# Reshaping an antibody interface against HPr

The target is the phosphocarrier protein HPr from Eubacteriales, and the binder is an antibody Fv. All structures and binding outcomes described here come from computation, and none has been measured.

Target sequence: MTIERQVKLEKLTQVCDFVNLASKYSCDVKVKSNDHVVDGKSILGILTLSLWKPVTVSASGEDAEEFVAQLEPFRPQ

Starting design: VH: EVQLQESGPGLVKPSQSLSLTCTVTGYSFTSLDFFNWLRQLPGNKLEWMGYITSDGLTMYNPSLKRRISITRDTSKNQFFLQLNSVTTEDTATYYCARYVVRGGDYEVYWGQGTSVTVSS VL: DIQMTQTTSSLSASLGDRVTISCRASQDISNYLNWYQQKPDGTVKLLIYYASNLYSGVPSRFSGSGSGTDYSLTISNLDQDDIATYFCQQTFSEPLTFGGGTKLEIK

This is the structural model for those sequences.
Amino acid sequence: MTIERQVKLEKLTQVCDFVNLASKYSCDVKVKSNDHVVDGKSILGILTLSLWKPVTVSASGEDAEEFVAQLEPFRPQ
Amino acid sequence: EVQLQESGPGLVKPSQSLSLTCTVTGYSFTSLDFFNWLRQLPGNKLEWMGYITSDGLTMYNPSLKRRISITRDTSKNQFFLQLNSVTTEDTATYYCARYVVRGGDYEVYWGQGTSVTVSS
Amino acid sequence: DIQMTQTTSSLSASLGDRVTISCRASQDISNYLNWYQQKPDGTVKLLIYYASNLYSGVPSRFSGSGSGTDYSLTISNLDQDDIATYFCQQTFSEPLTFGGGTKLEIK
């Protein structure tokens, strides 16, 4: 089962916090903006995206629901 | 034009530390620079060792465990490699490289490489 | 870690030929693949980024293709200056791994 959420990753600190969080889970985490998809556990990958607007996080795997439940700090306002 | 140049000793004794400097010229100040160290081992084997970003965030290849340290001196446009407890298996040509993400563009600049031999 | 495989380690061809060099990733890398040229003197230059984008200043006889796990570099109209070793590198996920290289010789 794949779960998608919008997140805001405009600052480097938010990217670092997101990657640290995602790396604690075994689920496959992807982040996409426009037509580009990157590994959500990769700092280089995420920083190649256009981050001035919210991006889509896709999680799949056994702990995907637990991971997504932790995304409230990254919610767009 | 961006240029990178590696410098340091060409010979290091086993169990000592390898220290190299990368000097960057023609540098454009962006927040999305990744300053990499790489090496080419015998048999054409290229290995990414790690990077430091322009904001000081580091990422290292797990294969180098806790032996590697990458640091920078922004006032001199330099970044540094330290590899501790070297063995003959660390004999390689070492490269520095700058990866830049800028406004949808992707730029890569490699240094010329410097040969390092680990031998008694 | 993502393994990158170039099954052909050495390739011999004639001036004017067209050659294709293959690179396979152990998992989907979403076109985050670079091709590099390493000249005999050790200098390394980027040819192709994001699987198919020609880097600025690179001759149009170089082209990249592929998606998912399978990628290729094509060199048309081989020139003496193309004597080099060609490497793929994935930039999808750290560690940023390379293929084993394909050495191109002109006979």
């Amino acid at each position: 089962m794949t779960i998608e959420r919008q997140v805001k990753l405009e600052k480097l600190t938010q990217v670092c916090d997101f990657v640290n969080l995602a790396s604690k889970y075994s689920c496959d985490v992807k982040v996409k903006s426009n037509d580009h998809v990157v590994d959500g556990k990769s700092i280089l990958g995420i920083l190649t995206l256009s981050l001035w607007k919210p991006v889509t996080v896709s999680a799949s795997g056994e702990d995907a629901e637990e991971f997504v439940a932790q995304l409230e700090p990254f919610r767009p306002q | 034009e961006v240029q990178l140049q590696e410098s340091g000793p060409g010979l290091v004794k086993p169990s000592q530390s390898l220290s190299l400097t990368c000097t960057v010229t023609g540098y454009s100040f962006t927040s999305l620079d990744f300053f990499n160290w790489l090496r080419q081992l015998p048999g054409n084997k290229l290995e990414w060792m790690g990077y430091i970003t322009s904001d000081g965030l580091t990422m290292y290849n797990p294969s180098l465990k806790r032996r590697i340290s990458i640091t920078r001196d922004t006032s001199k446009n330099q970044f540094f490699l330290q590899l501790n407890s070297v063995t003959t298996e660390d004999t390689a040509t070492y490269y520095c490289a700058r990866y830049v993400v800028r406004g949808g563009d992707y730029e890569v600049y490699w240094g010329q490489g410097t040969s390092v031999t680990v031998s008694s | 870690d993502i393994q990158m495989t170039q099954t052909t380690s050495s390739l011999s061809a004639s001036l004017g030929d067209r050659v294709t060099i293959s690179c396979r990733a152990s998992q989907d890398i979403s076109n985050y693949l670079n091709w590099y040229q390493q000249k005999p003197d050790g200098t390394v230059k980027l040819l192709i980024y994001y699987a198919s984008n020609l880097y600025s200043g690179v001759p149009s006889r170089f082209s990249g293709s592929g998606s998912g796990t399978d990628y290729s570099l094509t060199i048309s109209n081989l020139d003496q200056d193309d004597i080099a070793t060609y490497f793929c590198q994935q930039t999808f996920s750290e560690p940023l791994t390379f293929g084993g290289g394909t050495k191109l010789e002109i006979k």

Numbering is sequential along each chain. Antibody residues are marked heavy or light.

The starting design lays its heavy chain across the target's helices. Heavy L32 and F34 meet target L47, with heavy F34 also reaching target L44. Heavy D55, L57 and M59 together cover target L12, C16 and I43, while heavy V101 rests on target T48.

The light chain follows the neighboring strand, where light Y32, Y50 and F92 cover target H36, V38 and D39. Light S93 hydrogen-bonds to target D39, light E94 to target S42 and the L44 backbone, and light L96 leans on target L44.

Each variant is built on the baseline, the best design so far, and compared with it.

## 1. Heavy E107P

Heavy E107, in CDR-H3, has no stable contact with the target. With proline here, predicted affinity increases sharply, and the variant becomes the baseline.

The proline makes no stable contact either, but neighboring heavy Y106 now packs against target T48. Proline restricts backbone motion, so it may hold the loop in a useful shape.

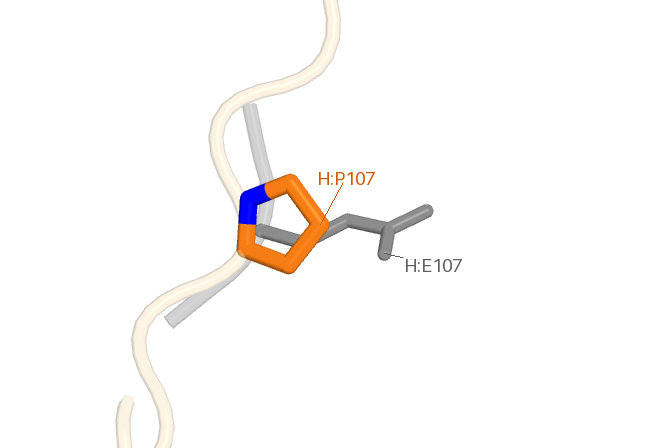
Heavy E107P, with the old side chain gray and the new one orange; target residues, blue in close-ups, are too distant to appear. Here and below, any dashes link polar atoms that lie close in one sampled model; the discussion ignores those that don't recur across predictions.

## 2. Heavy L32I and Y51V

Heavy L32 in CDR-H1 rests on target L47, while heavy Y51 in CDR-H2 only grazes target I43 and L44. The variant underperforms badly in silico and is dropped.

No reliable binding pose emerges. Both new side chains branch close to the backbone and could disturb their loops, but the pair does not separate their effects.

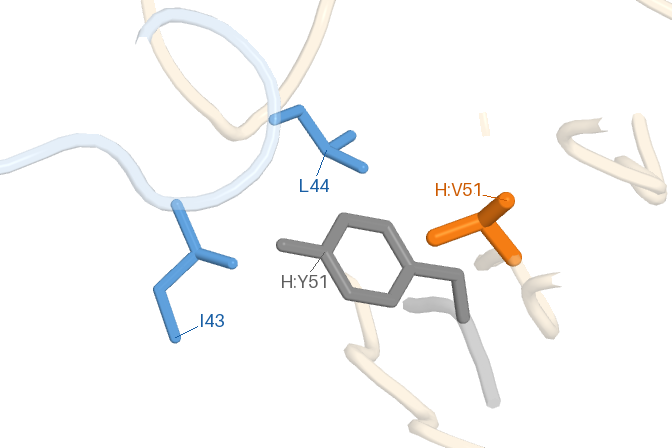
Heavy Y51V beside target I43 and L44.

## 3. Heavy Y51V

Now the tyrosine that grazes target I43 and L44 changes alone. Predicted affinity decreases steeply, so heavy Y51 stays.

The pose is again uncertain, showing that this mutation suffices for a large loss. The ring may support the surrounding binding surface in a way that valine cannot.

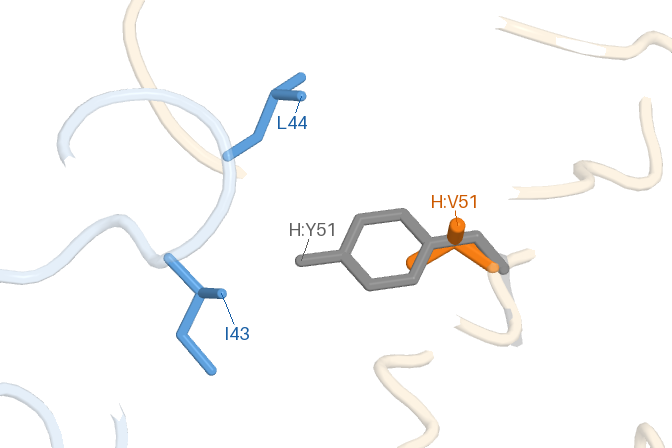
Heavy Y51V, overlaid on the baseline pose, near target I43 and L44.

## 4. Light Y32N

Light Y32 in CDR-L1 lies against target V38 and T48 and hydrogen-bonds to the latter. The asparagine variant outperforms the baseline in silico and replaces it.

Light N32 hydrogen-bonds to the backbone of target V37, and light D28 gains a salt bridge to target K30. Packing is lost between heavy V101 and target T48, and between light F92 and target K30. A short amide suits an exposed strand backbone and may let the loop settle closer.

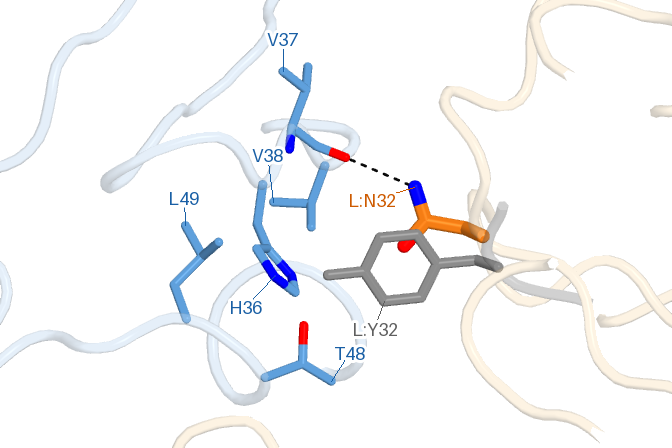
Light Y32N among target H36, V37, V38, T48 and L49.

## 5. Heavy G103N and light S30G

Heavy G103 in CDR-H3 has no lasting target contact, and light S30 in CDR-L1 sits against target V37. Together the mutations bring a large decrease in predicted affinity, and neither is kept.

Heavy N103 hydrogen-bonds to target S50, but light G30 hardly reaches target V37, and the light D28 salt bridge disappears. Removing glycine may strain one loop, while adding it may loosen the other.

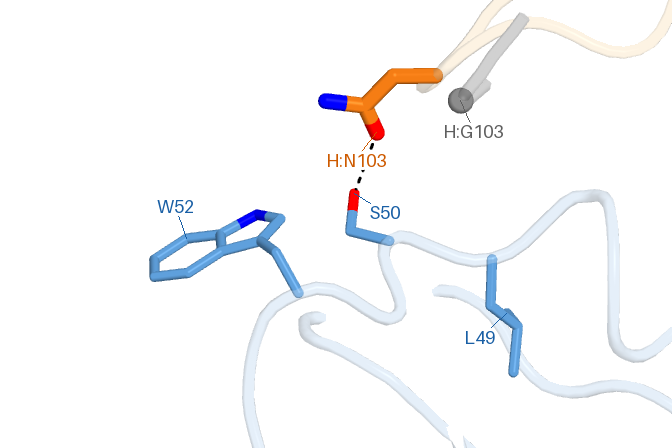
Heavy G103N near target L49, S50 and W52.

## 6. Heavy L32G and light N32I

Heavy L32 contacts target L47, and light N32 bonds to the backbone of target V37. This variant underperforms by a wide margin in silico, leaving the baseline in place.

Its pose cannot be assigned with confidence. Glycine removes a hydrophobic side chain, and isoleucine cannot replace the amide's hydrogen bond, so either could be responsible.

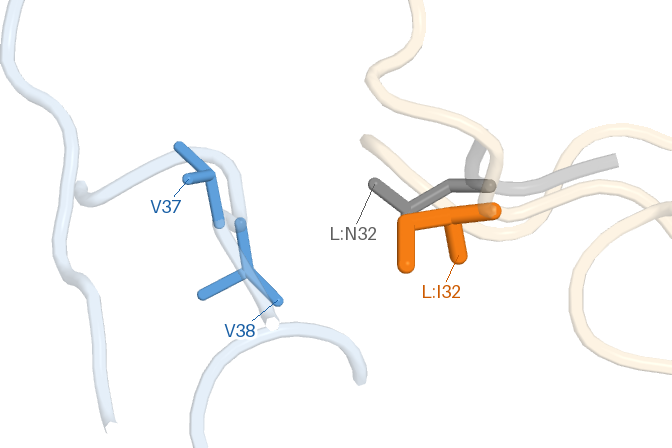
Light N32I with target V37 and V38.

## 7. Light E94L

Light E94 in CDR-L3 sits against target S42 and hydrogen-bonds to it. With leucine, predicted affinity decreases greatly, and the glutamate is retained.

There is no dependable pose to inspect. Target S42 lies just ahead of a helix, where a carboxylate can accept hydrogen bonds from both hydroxyl and backbone groups. Leucine probably forfeits that anchor.

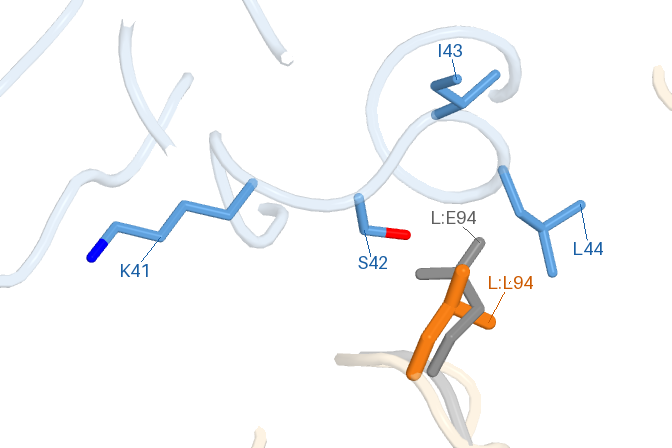
Light E94L, overlaid on the baseline pose, with target K41, S42, I43 and L44.

## 8. Light D28F

Light D28 in CDR-L1 forms the salt bridge with target K30. In silico, the phenylalanine variant strongly underperforms and is set aside.

The ring finds no steady partner on the target. Because this mutation stands alone, it suggests that the charge pair contributes substantially.

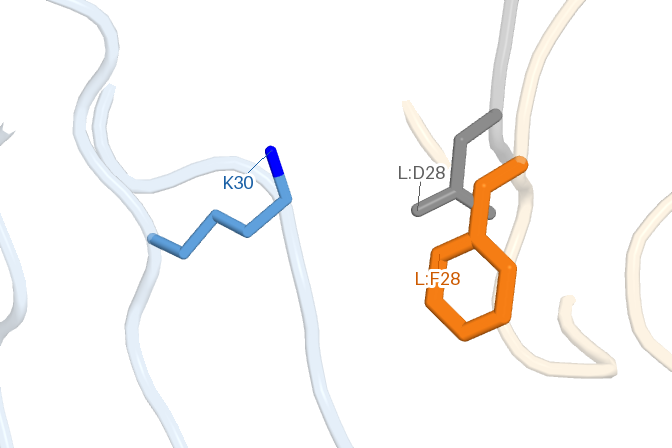
Light D28F and target K30.

## 9. Heavy Y106L and light F92Y

Heavy Y106 in CDR-H3 rests on target T48, and light F92 in CDR-L3 covers target V38 and D39. Predicted affinity increases, and both mutations enter the baseline.

Heavy L106 only brushes target L44 and T48, while light Y92 keeps the same partners as the phenylalanine. These contacts do not explain the gain, and neither mutation can be credited separately.

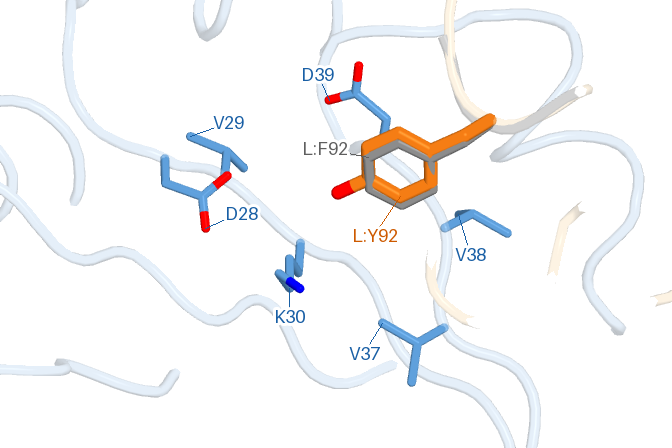
Light F92Y with target D28, V29, K30, V37, V38 and D39.

## 10. Light L96I

Light L96 in CDR-L3 packs against target L44. Its isomer underperforms in silico, so leucine remains.

Isoleucine still meets target L44. With the partner and hydrophobic character preserved, the loss may reflect a poorer fit of the shifted branch.

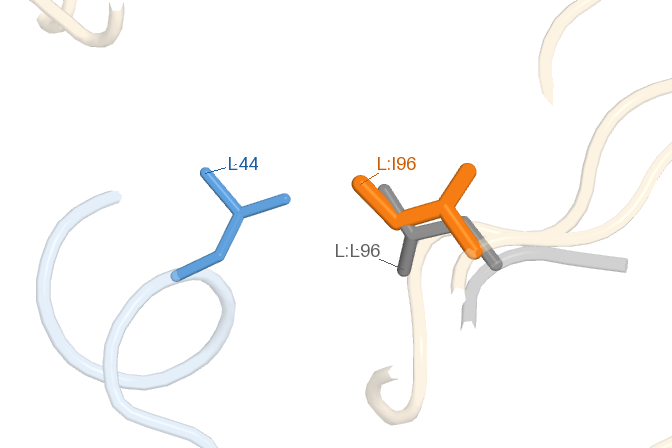
Light L96I next to target L44.

## 11. Heavy T53F and L57Y

In CDR-H2, heavy T53 has no regular target contact, while heavy L57 touches target I43. Predicted affinity is essentially unchanged, and the baseline stands.

Heavy F53 reaches target L12, I43 and L47, and heavy Y57 stays on target I43. Heavy Y51 and L106 gain packing on target L44 and T48, respectively. However, heavy D55 leaves target L12, light E94 loses its packing on target S42, and the backbone hydrogen bond between heavy G104 and target T48 breaks. The gains and losses may cancel.

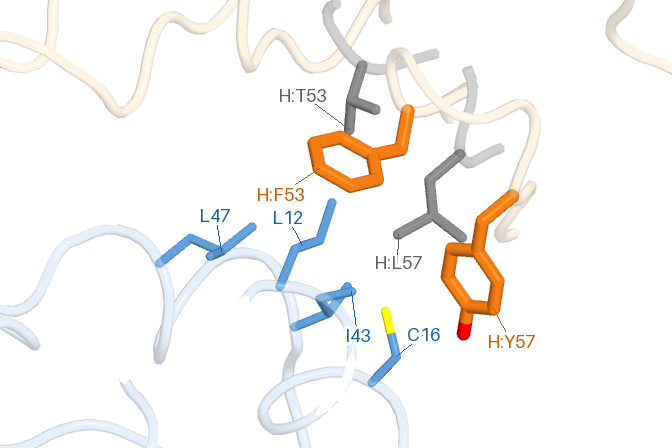
Heavy T53F and L57Y facing target L12, C16, I43 and L47.

## 12. Heavy F29A and L57Y

Heavy F29 in CDR-H1 makes no sustained target contact, and heavy L57 lies on target I43. The pair underperforms severely in silico and is discarded.

Heavy A29 also lacks a steady partner, heavy Y57 meets target C16 and I43, and heavy L106 gains target T48. Those contacts do not account for the loss. Alanine may leave a cavity beneath CDR-H1, though its effect is not isolated.

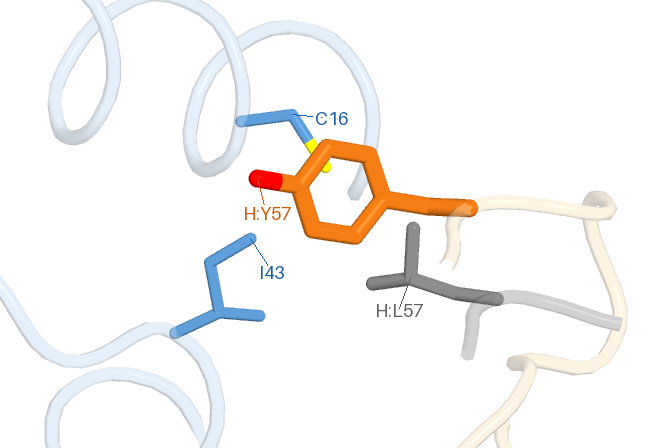
Heavy L57Y beside target C16 and I43.

## 13. Heavy F35W and M59R

Heavy F35 in CDR-H1 has no stable target partner, and heavy M59 in CDR-H2 now only skims target I43. A steep decrease in predicted affinity follows, so the baseline holds.

Heavy W35 gains no steady contact, and heavy R59 merely brushes target V19, K41 and I43. Light E94 loses both its hydrogen bond and its packing with target S42. Either larger side chain could be displacing that anchor.

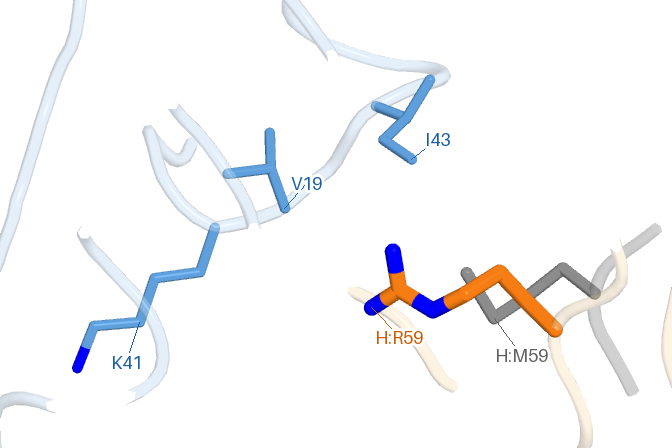
Heavy M59R near target V19, K41 and I43.

## 14. Heavy F34L

Heavy F34 in CDR-H1 spans target L44 and L47. The leucine variant underperforms in silico and is not adopted.

Leucine reaches only target L44. Heavy Y99 and light T91 also close in on that residue, but the light D28 salt bridge is lost. The broader ring seems better suited to covering both target leucines.

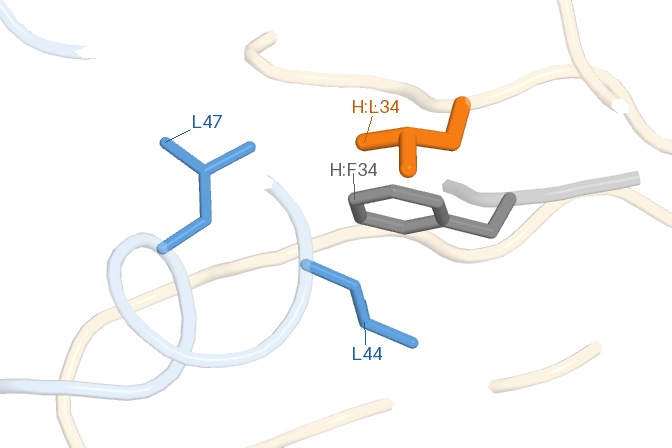
Heavy F34L with target L44 and L47.

## 15. Heavy L57Y

Heavy L57, which contacts target I43, now changes by itself. Predicted affinity decreases, and leucine stays.

Tyrosine keeps that contact, and heavy L32 gains target L12. Yet hydrogen bonds to the target backbone vanish, from heavy G104 to target T48 and from light E94 to target L44. The larger ring may nudge the antibody out of position. By comparison, heavy T53F appears to offset this cost in variant 11, while heavy F29A appears to deepen it in variant 12.

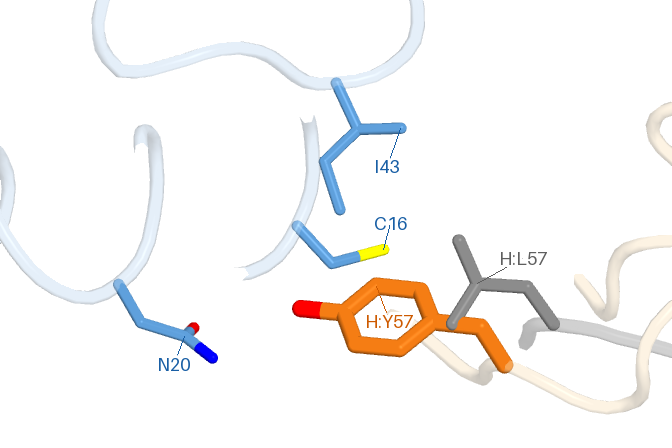
Heavy L57Y among target C16, N20 and I43.

## 16. Heavy M59R

Heavy M59, in glancing contact with target I43, is the only residue changed. The variant underperforms the baseline in silico and is left behind.

Arginine scarcely touches target V19 and I43, while the heavy G104 backbone bond and the light D28 salt bridge both disappear. A long, charged side chain may fit poorly beside this hydrophobic patch. The larger loss in variant 13 suggests that heavy F35W adds a cost there.

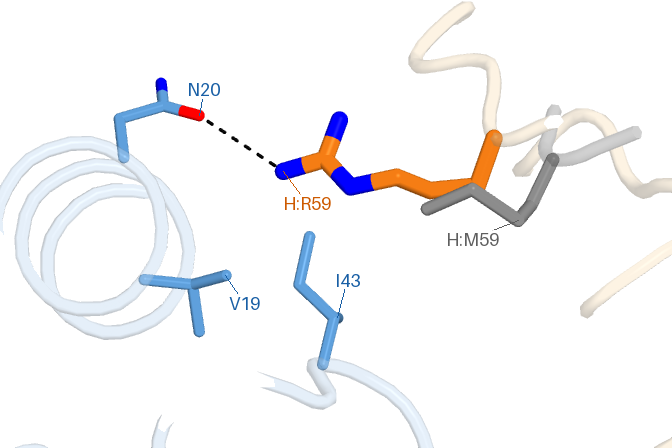
Heavy M59R alongside target V19, N20 and I43.

## 17. Heavy L57Y and M59R

This variant changes both heavy L57, which rests on target I43, and heavy M59, which grazes it. Predicted affinity decreases sharply, and the baseline is kept.

Heavy Y57 moves onto target L12 and C16. Heavy R59 packs against target I43 and hydrogen-bonds to the target K41 backbone. Light N32 gains a hydrogen bond to target H36, and light S93 gains packing on target D39. However, the light D28 salt bridge and the light E94 bond to the target L44 backbone are lost. The new contacts apparently cannot make up for those they displace.

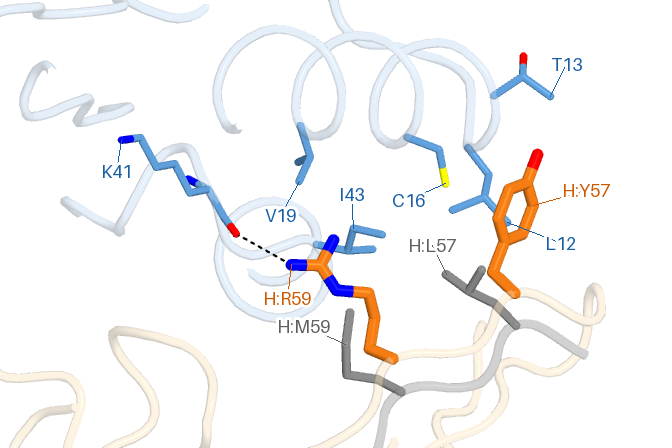
Heavy L57Y and M59R with target L12, T13, C16, V19, K41 and I43.

## The final design and what HPr wants

The best design is variant 9, carrying heavy Y106L and E107P with light Y32N and F92Y. It far outperforms the starting design in silico, and its interface is predicted with confidence.

Final design: VH: EVQLQESGPGLVKPSQSLSLTCTVTGYSFTSLDFFNWLRQLPGNKLEWMGYITSDGLTMYNPSLKRRISITRDTSKNQFFLQLNSVTTEDTATYYCARYVVRGGDLPVYWGQGTSVTVSS VL: DIQMTQTTSSLSASLGDRVTISCRASQDISNNLNWYQQKPDGTVKLLIYYASNLYSGVPSRFSGSGSGTDYSLTISNLDQDDIATYFCQQTYSEPLTFGGGTKLEIK

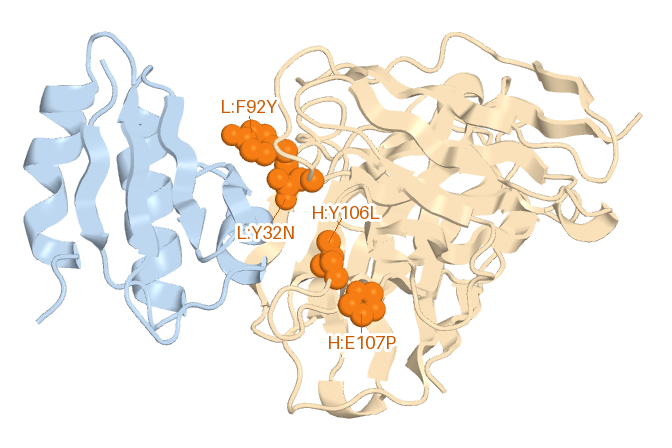
The final complex, with the target pale blue, the antibody pale orange and side chains that differ from the start as orange spheres.

On the helices, the predictions favor closely fitted hydrophobic side chains: aromatic heavy F34 across target L44 and L47, and leucines at light 96 and heavy 57 against target L44 and I43, respectively. Heavy L32 and V101 complete the cover over target L47.

Around that patch, they favor precise polar partners. Acidic light D28 pairs with target K30, and acidic light E94 bonds to target S42 and the L44 backbone. The small amide of light N32 meets the target V37 backbone, and heavy G104 pairs backbone to backbone with target T48. Proline is preferred at heavy 107, and heavy L106 and light Y92 are favored as a pair.

The predictions argue against making either acidic anchor hydrophobic, shrinking heavy Y51 or F34, placing arginine at heavy 59, or introducing tyrosine alone at heavy 57. Less directly, they support keeping heavy F29 and F35. A residue that hardly touches HPr can still matter, and added contacts do not raise predicted affinity here when established polar bonds are lost along the way.